# Minibinder design against a Cytophagales sigma factor

The target is an ECF-type sigma factor from Cytophagales, or possibly one domain of it. Sigma factors direct RNA polymerase to promoters.

Target sequence: MEPGQQTIHKYLVQRSQRGDKQAQNELYKLYARAMYNICRRMTGNDEDAKDVLQEAFITAFTMIRSLKNEATFSAWVKRIVINHCLNHLKKKRLATVDIADSDNFQEDVDSDQDYAQYESRRILEAIDQISDGCKTVLNLYLFEGYDHKEIGQILGITESASKAQYSKAKSKIRKILDVNRRIHERQA

Starting binder, 66 residues: MSEEDAEAARQLLEFIEERRRLRRRLREAEDDGEEAEELEEALSEVYFEIDMHWDNIDIALPELLE

The site is mostly helical, with loops around target Asn69 and Gly145. The binder's first helix meets the target from Phe143 to Glu150, while its second runs from target Asn69 past Ala34 to Arg174. All structures and binding outcomes here are computed, not measured. Each round mutates the reference, the best design so far.

## Round 1

The predicted binding call for Ile59Asp with Leu65Asp is a large loss. Binder Leu65 packs against target Ile173 and Arg174, while binder Ile59 has no lasting contact. Both mutations put charge in place of hydrocarbon, but the variant has no reliable pose to explain the result. The reference stays.

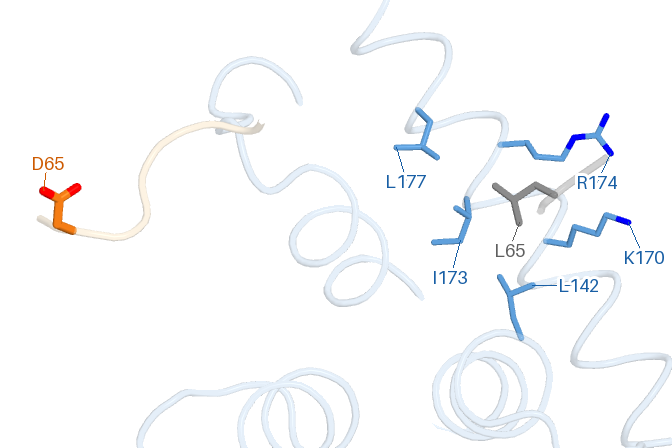
Leu65Asp on the earlier pose near target Ile173 and Arg174, with the old side chain gray, the new one orange and target residues blue. Dashes in these pictures mark polar contacts in a single prediction; the text counts only contacts that most of the models share.

## Round 2

Relative to the reference, Arg20Leu, Arg23Gln, Leu65Ile and Glu66Asp make the predicted interaction much weaker. No dependable pose emerges. Binder Arg23 forms a salt bridge with target Glu150 that neutral glutamine cannot. The other mutations affect an uninvolved arginine and the binder's tail beside target Lys170 and Arg174, so the cause is unresolved.

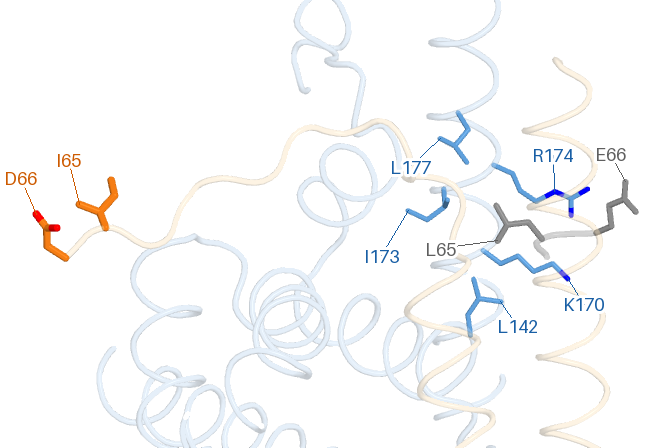
Leu65Ile and Glu66Asp on the earlier pose, near target Lys170, Ile173 and Arg174.

## Round 3

By the model's reckoning, the variant with Glu37Arg, Tyr47Ile, Met52Gln and Trp54Phe is a stronger binder than the reference. Binder Ile47 keeps the packing on target Ala75 and Lys78, and binder Phe54 keeps that on target Arg41 and Phe143, so smaller nonpolar side chains seem sufficient.

Binder Arg37 only grazes target Asn69, where glutamate made a hydrogen bond, and binder Gln52 brushes target Leu30. Binder Arg23 trades its salt bridge for a hydrogen bond to the backbone of target Glu144. No single mutation can take the credit, and all four carry forward.

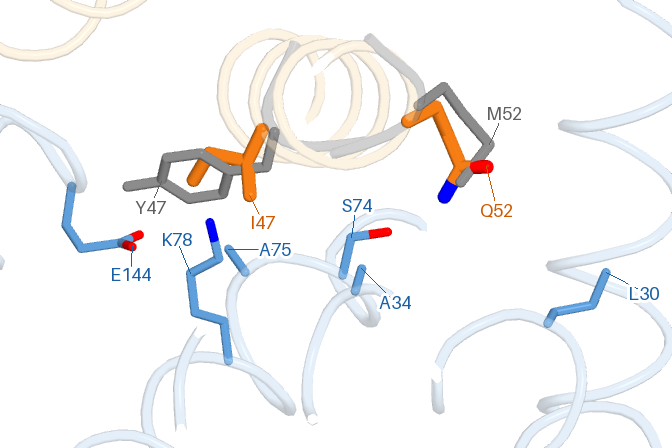
Tyr47Ile and Met52Gln, with target Leu30, Ala34, Ala75 and Lys78.

## Round 4

The computed call for Gln11Glu with Gln52Met is a loss. Binder position 11 stays clear of the target, and the restored methionine only skims target Leu30 and Ala34. Binder Phe54 loses its packing on target Phe143, which may outweigh new contacts around target Ile123. Neither mutation is kept.

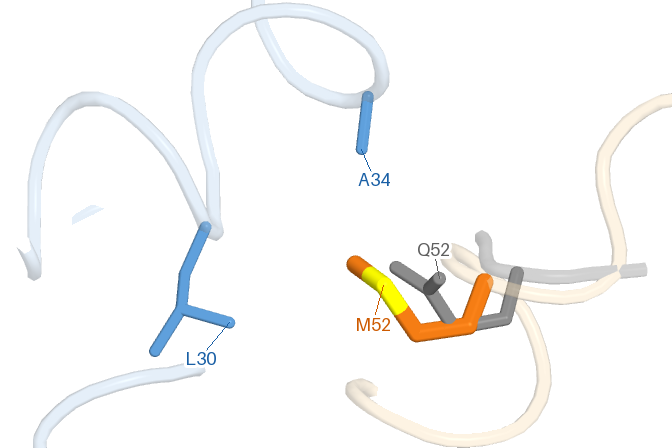
Gln52Met beside target Leu30 and Ala34.

## Round 5

Arg37Ala, Glu45Trp, Phe48Val and Glu49Ile together weaken the predicted interaction sharply. Binder Phe48 packs on target His9 and Tyr31, but the shorter valine reaches only Tyr31. Binder Trp45 replaces a hydrogen bond to target Gln6 with packing, while positions 37 and 49 contribute little before or after. Binder Ser44 also loses its hydrogen bond to the backbone of target Ala75. Losing the ring and disturbing the serine are both plausible costs.

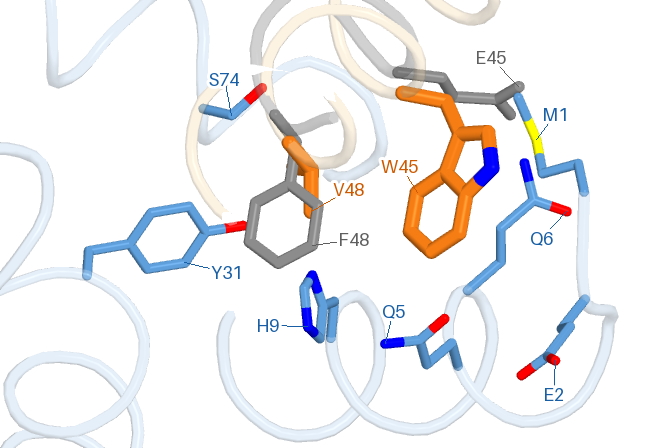
Phe48Val and Glu45Trp, with target Met1, Gln6, His9 and Tyr31.

## Round 6

The model rates the Asp58Pro and Leu65Asp variant a far weaker binder than the reference. Binder Asp58 hydrogen-bonds to the backbone of target Ile123. Proline cannot replace that carboxylate and tends to distort helices. Binder Asp65 loses leucine's contacts with target Lys170 and Arg174, and the pose shifts.

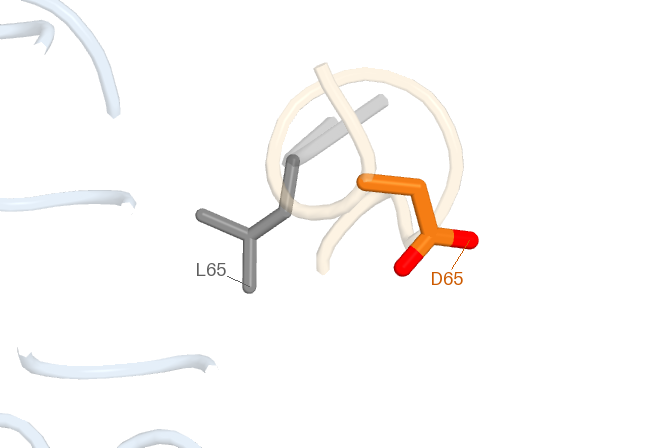
Leu65Asp, with the old binder laid onto the new pose and no target residue near enough to draw.

## Round 7

The predicted call for Arg19Met with Arg27Met is a heavy loss. Binder Arg19 hydrogen-bonds to the backbone of target Phe143, and binder Arg27 forms salt bridges with target Asp147 and Glu150. Methionine offers neither charge nor side-chain hydrogen-bond donors. The variant's pose is uncertain, but this acidic stretch probably favors arginine, even with target Lys78 close to binder Arg19.

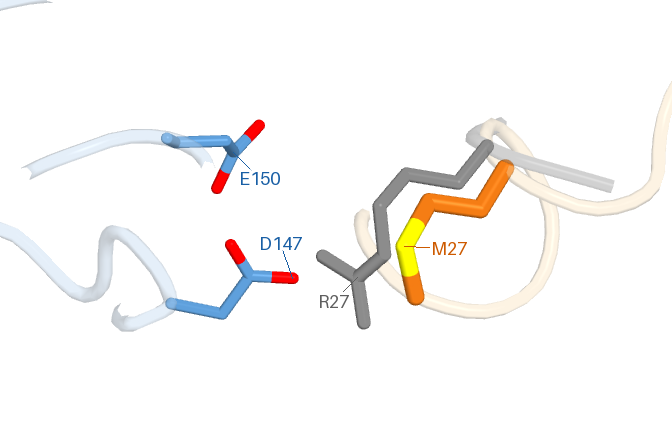
Arg27Met on the earlier pose, with target Asp147 and Glu150.

## Round 8

Relative to the reference, Glu7Ala and Ile57Asn make the modelled interaction weaker. Binder position 7 has no persistent contact in either form. Binder Ile57 packs on target Phe143, and asparagine gives up that contact. A polar amide is a poor substitute for hydrocarbon against this ring, making it the likelier cause.

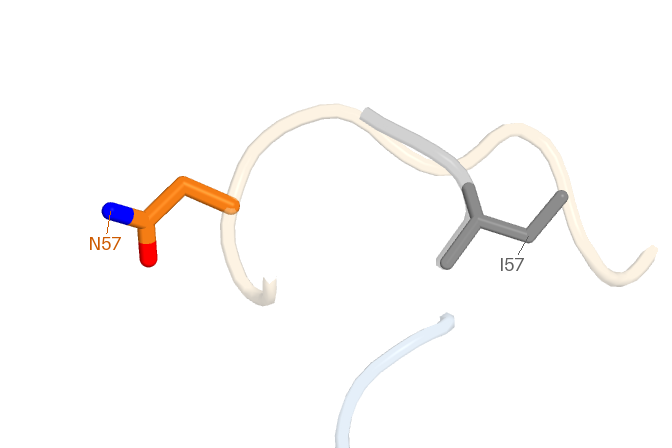
Ile57Asn, with the old binder laid onto the new pose and no target residue within drawing range.

## Round 9

By the model's reckoning, the Glu40Ser and Ser44Leu variant binds far more weakly. Binder Glu40 only grazes target Thr72, but binder Ser44 hydrogen-bonds to the backbone of target Thr72, Ser74 and Ala75. Leucine lacks the hydroxyl and needs more room. That is a likely explanation, though the variant cannot be placed with confidence.

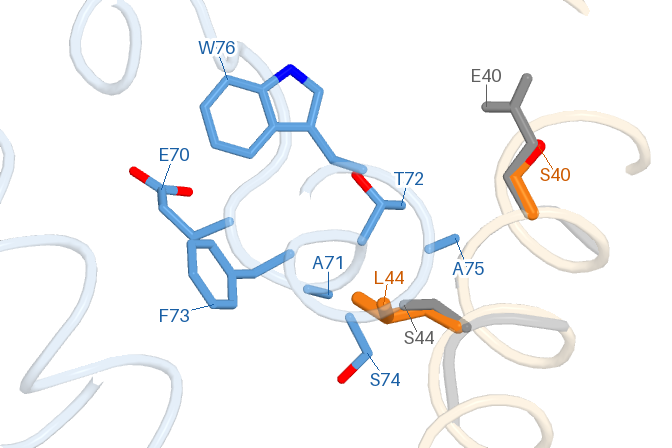
Ser44Leu and Glu40Ser on the earlier pose, near target Thr72, Ser74 and Ala75.

## Round 10

The computed call for Asn56Ala with Glu66Gln is a gain. Binder position 56 has no steady contact either way, though alanine generally favors a helix. Binder Glu66 only brushes target Lys170 and Arg174, whereas Gln66 hydrogen-bonds to Lys170 through its own backbone. A steadier helix or a better-seated tail could explain the gain. Both mutations join the reference.

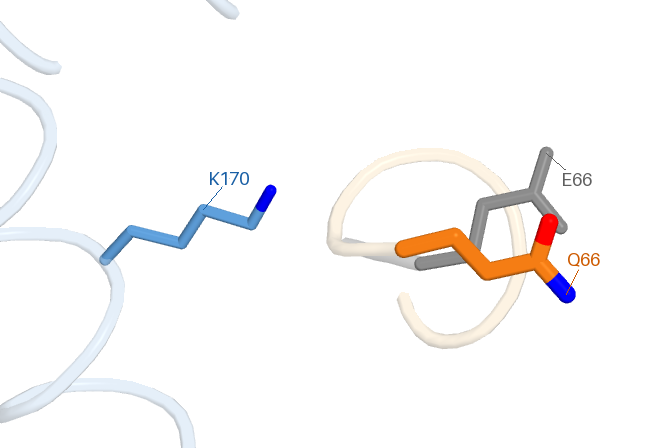
Glu66Gln beside target Lys170.

## Round 11

Asp55Ala, Asp58Pro, Leu61Val and Leu65Asp together make the predicted interaction much weaker. Binder Ala55 replaces a salt bridge to target Arg33 with packing. Binder Pro58 loses the hydrogen bonds to the backbone of target Arg122 and Ile123, Val61 the packing on target Ile123 and Phe143, and Asp65 the backbone bond to target Lys170. The pose moves, and this end of the helix appears to let go.

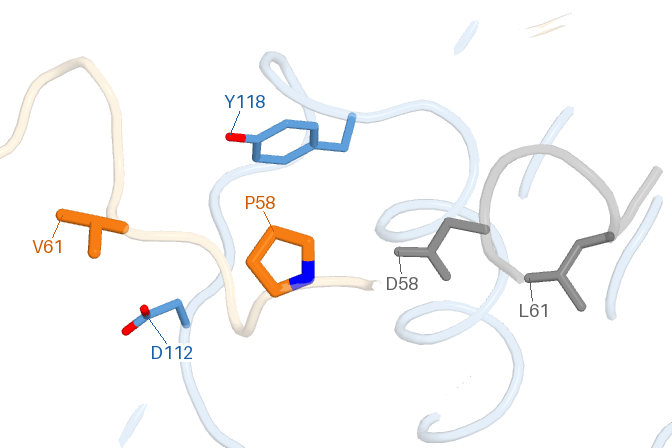
Leu61Val and Asp58Pro, with the old binder laid onto the new pose, near target Asp112 and Tyr118.

## Round 12

The model ranks the Phe48Tyr and Phe54His variant as a weaker binder than the reference. Binder Tyr48 preserves the packing on target Met1, His9 and Tyr31. Binder His54 hydrogen-bonds to target Arg41 and packs on target Asn37, but leaves target Phe143. Since tryptophan and phenylalanine both reach Phe143, the more polar ring is the likelier cost.

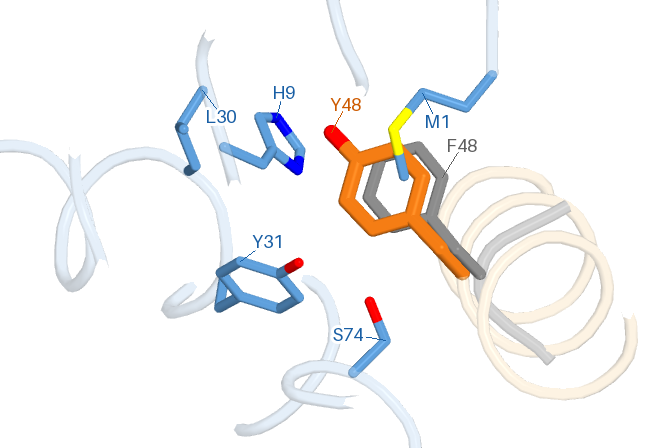
Phe48Tyr among target Met1, His9 and Tyr31.

## Round 13

The predicted call for Glu45Arg with Gln66Asp is essentially no change. Binder Arg45 packs on target Gln6, giving up glutamate's hydrogen bond there and its packing on target Met1. Binder Asp66 loses the backbone bond to target Lys170, while binder Leu65 gains packing on that lysine. Both mutated positions seem tolerant, unless their effects cancel. The reference stays.

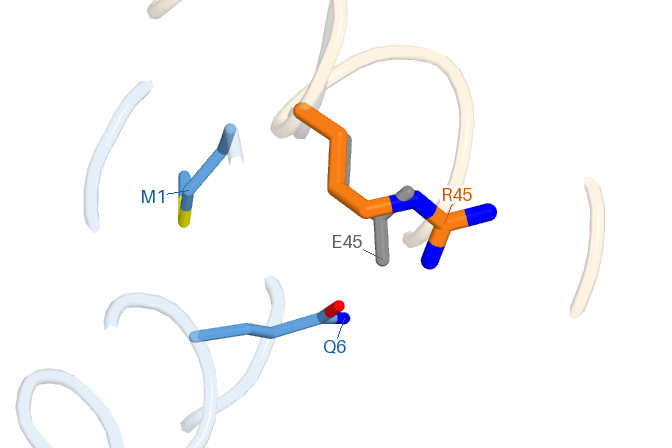
Glu45Arg with target Met1 and Gln6.

## Round 14

Relative to the reference, Asp55Ala and Leu65Asp weaken the modelled interaction. Binder Ala55 packs on target Arg33 and Ala34 but cannot form a salt bridge. Binder Asp65 loses contact and the pose shifts. The loss is smaller than in round 11, suggesting that Asp58Pro, Leu61Val or both add a cost there.

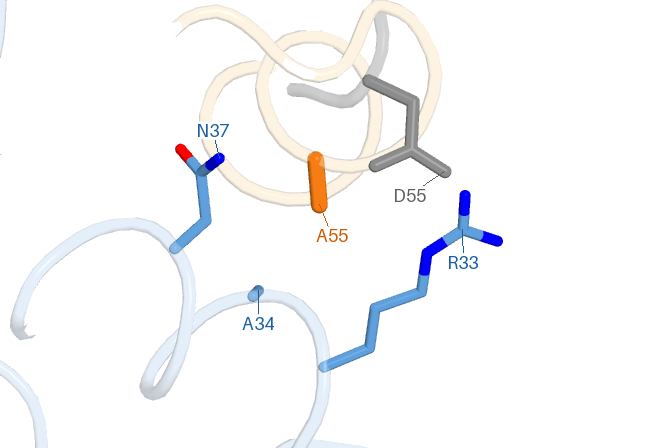
Asp55Ala, with the old binder laid onto the new pose, near target Arg33, Ala34 and Asn37.

## Round 15

By the model's reckoning, Ile59Asp with Leu65Asp, now on the updated reference, gives a far weaker binder. The pose shifts, and binder Asp65 loses the backbone bond to target Lys170. Binder position 59 has no steady contact before or after, so contacts do not explain why this pair fares worse than the pair in round 14.

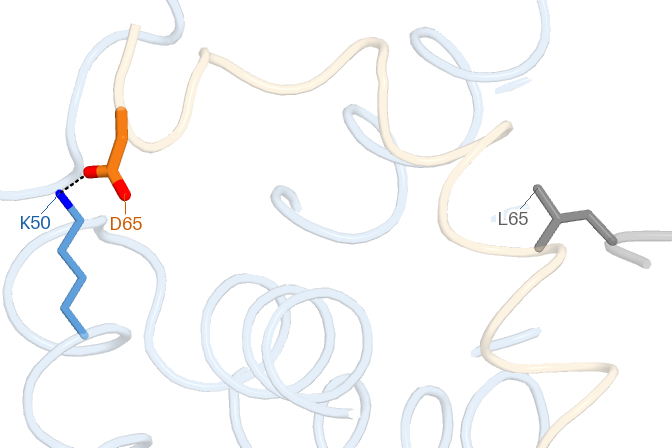
Leu65Asp, with the old binder laid onto the new pose, near target Lys50.

## Round 16

The computed call for Arg19Lys, Arg27Tyr, Ser44Gln and Leu64Tyr is a large loss. No trustworthy pose results. Binder Lys19 keeps the charge but lacks arginine's forked hydrogen-bonding group, and Tyr27 cannot form a salt bridge with target Asp147. Binder Gln44 may crowd the target backbone, while Tyr64 enlarges a residue that only skims target Leu142 and Tyr166. Any of these could contribute.

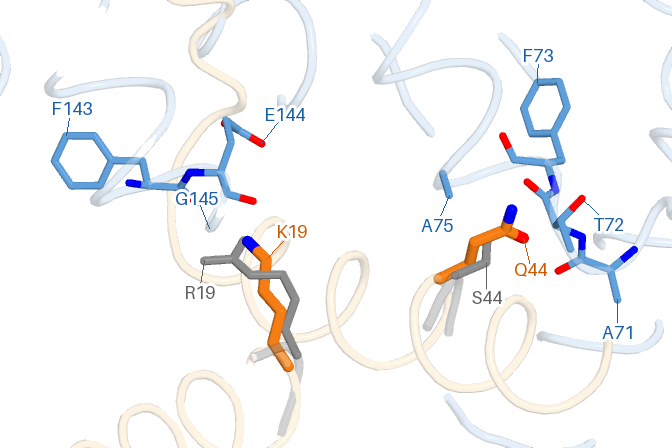
Arg19Lys and Ser44Gln on the earlier pose, with target Thr72, Ala75, Phe143 and Glu144.

## What the target asks of a binder

The best design is the round 10 reference, which has a confidently modelled interface and is predicted to bind better than the start. It carries Glu37Arg, Tyr47Ile, Met52Gln, Trp54Phe, Asn56Ala and Glu66Gln.

Final sequence: MSEEDAEAARQLLEFIEERRRLRRRLREAEDDGEEARELEEALSEVIFEIDQHFDAIDIALPELLQ

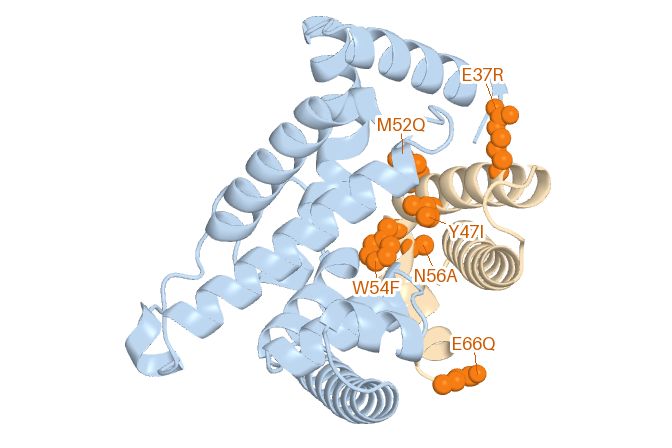
The final complex, with the target pale blue, the binder pale orange and side chains that differ from the start as orange spheres.

Because mutations come in groups, preferences at single positions are inferences. On the binder's first helix, the predictions favor arginines at 19, 23 and 27, which engage the target backbone from Phe143 to Gly145 and the charge of target Asp147.

On the second helix, they favor a small hydroxyl at 44 against the target backbone around Thr72, and an aromatic ring at 48 against target His9 and Tyr31. Isoleucine suffices at 47. Nonpolar binder Phe54, Ile57 and Leu61 gather on target Phe143, while binder Asp55 pairs with target Arg33 and binder Asp58 bonds to the backbone of target Arg122 and Ile123.

The predictions disfavor replacing those arginines, enlarging binder Ser44, making binder positions 54 or 57 polar, and putting proline at 58. They also favor keeping binder Leu65: every variant with aspartate there fares worse, although that mutation is never tested alone.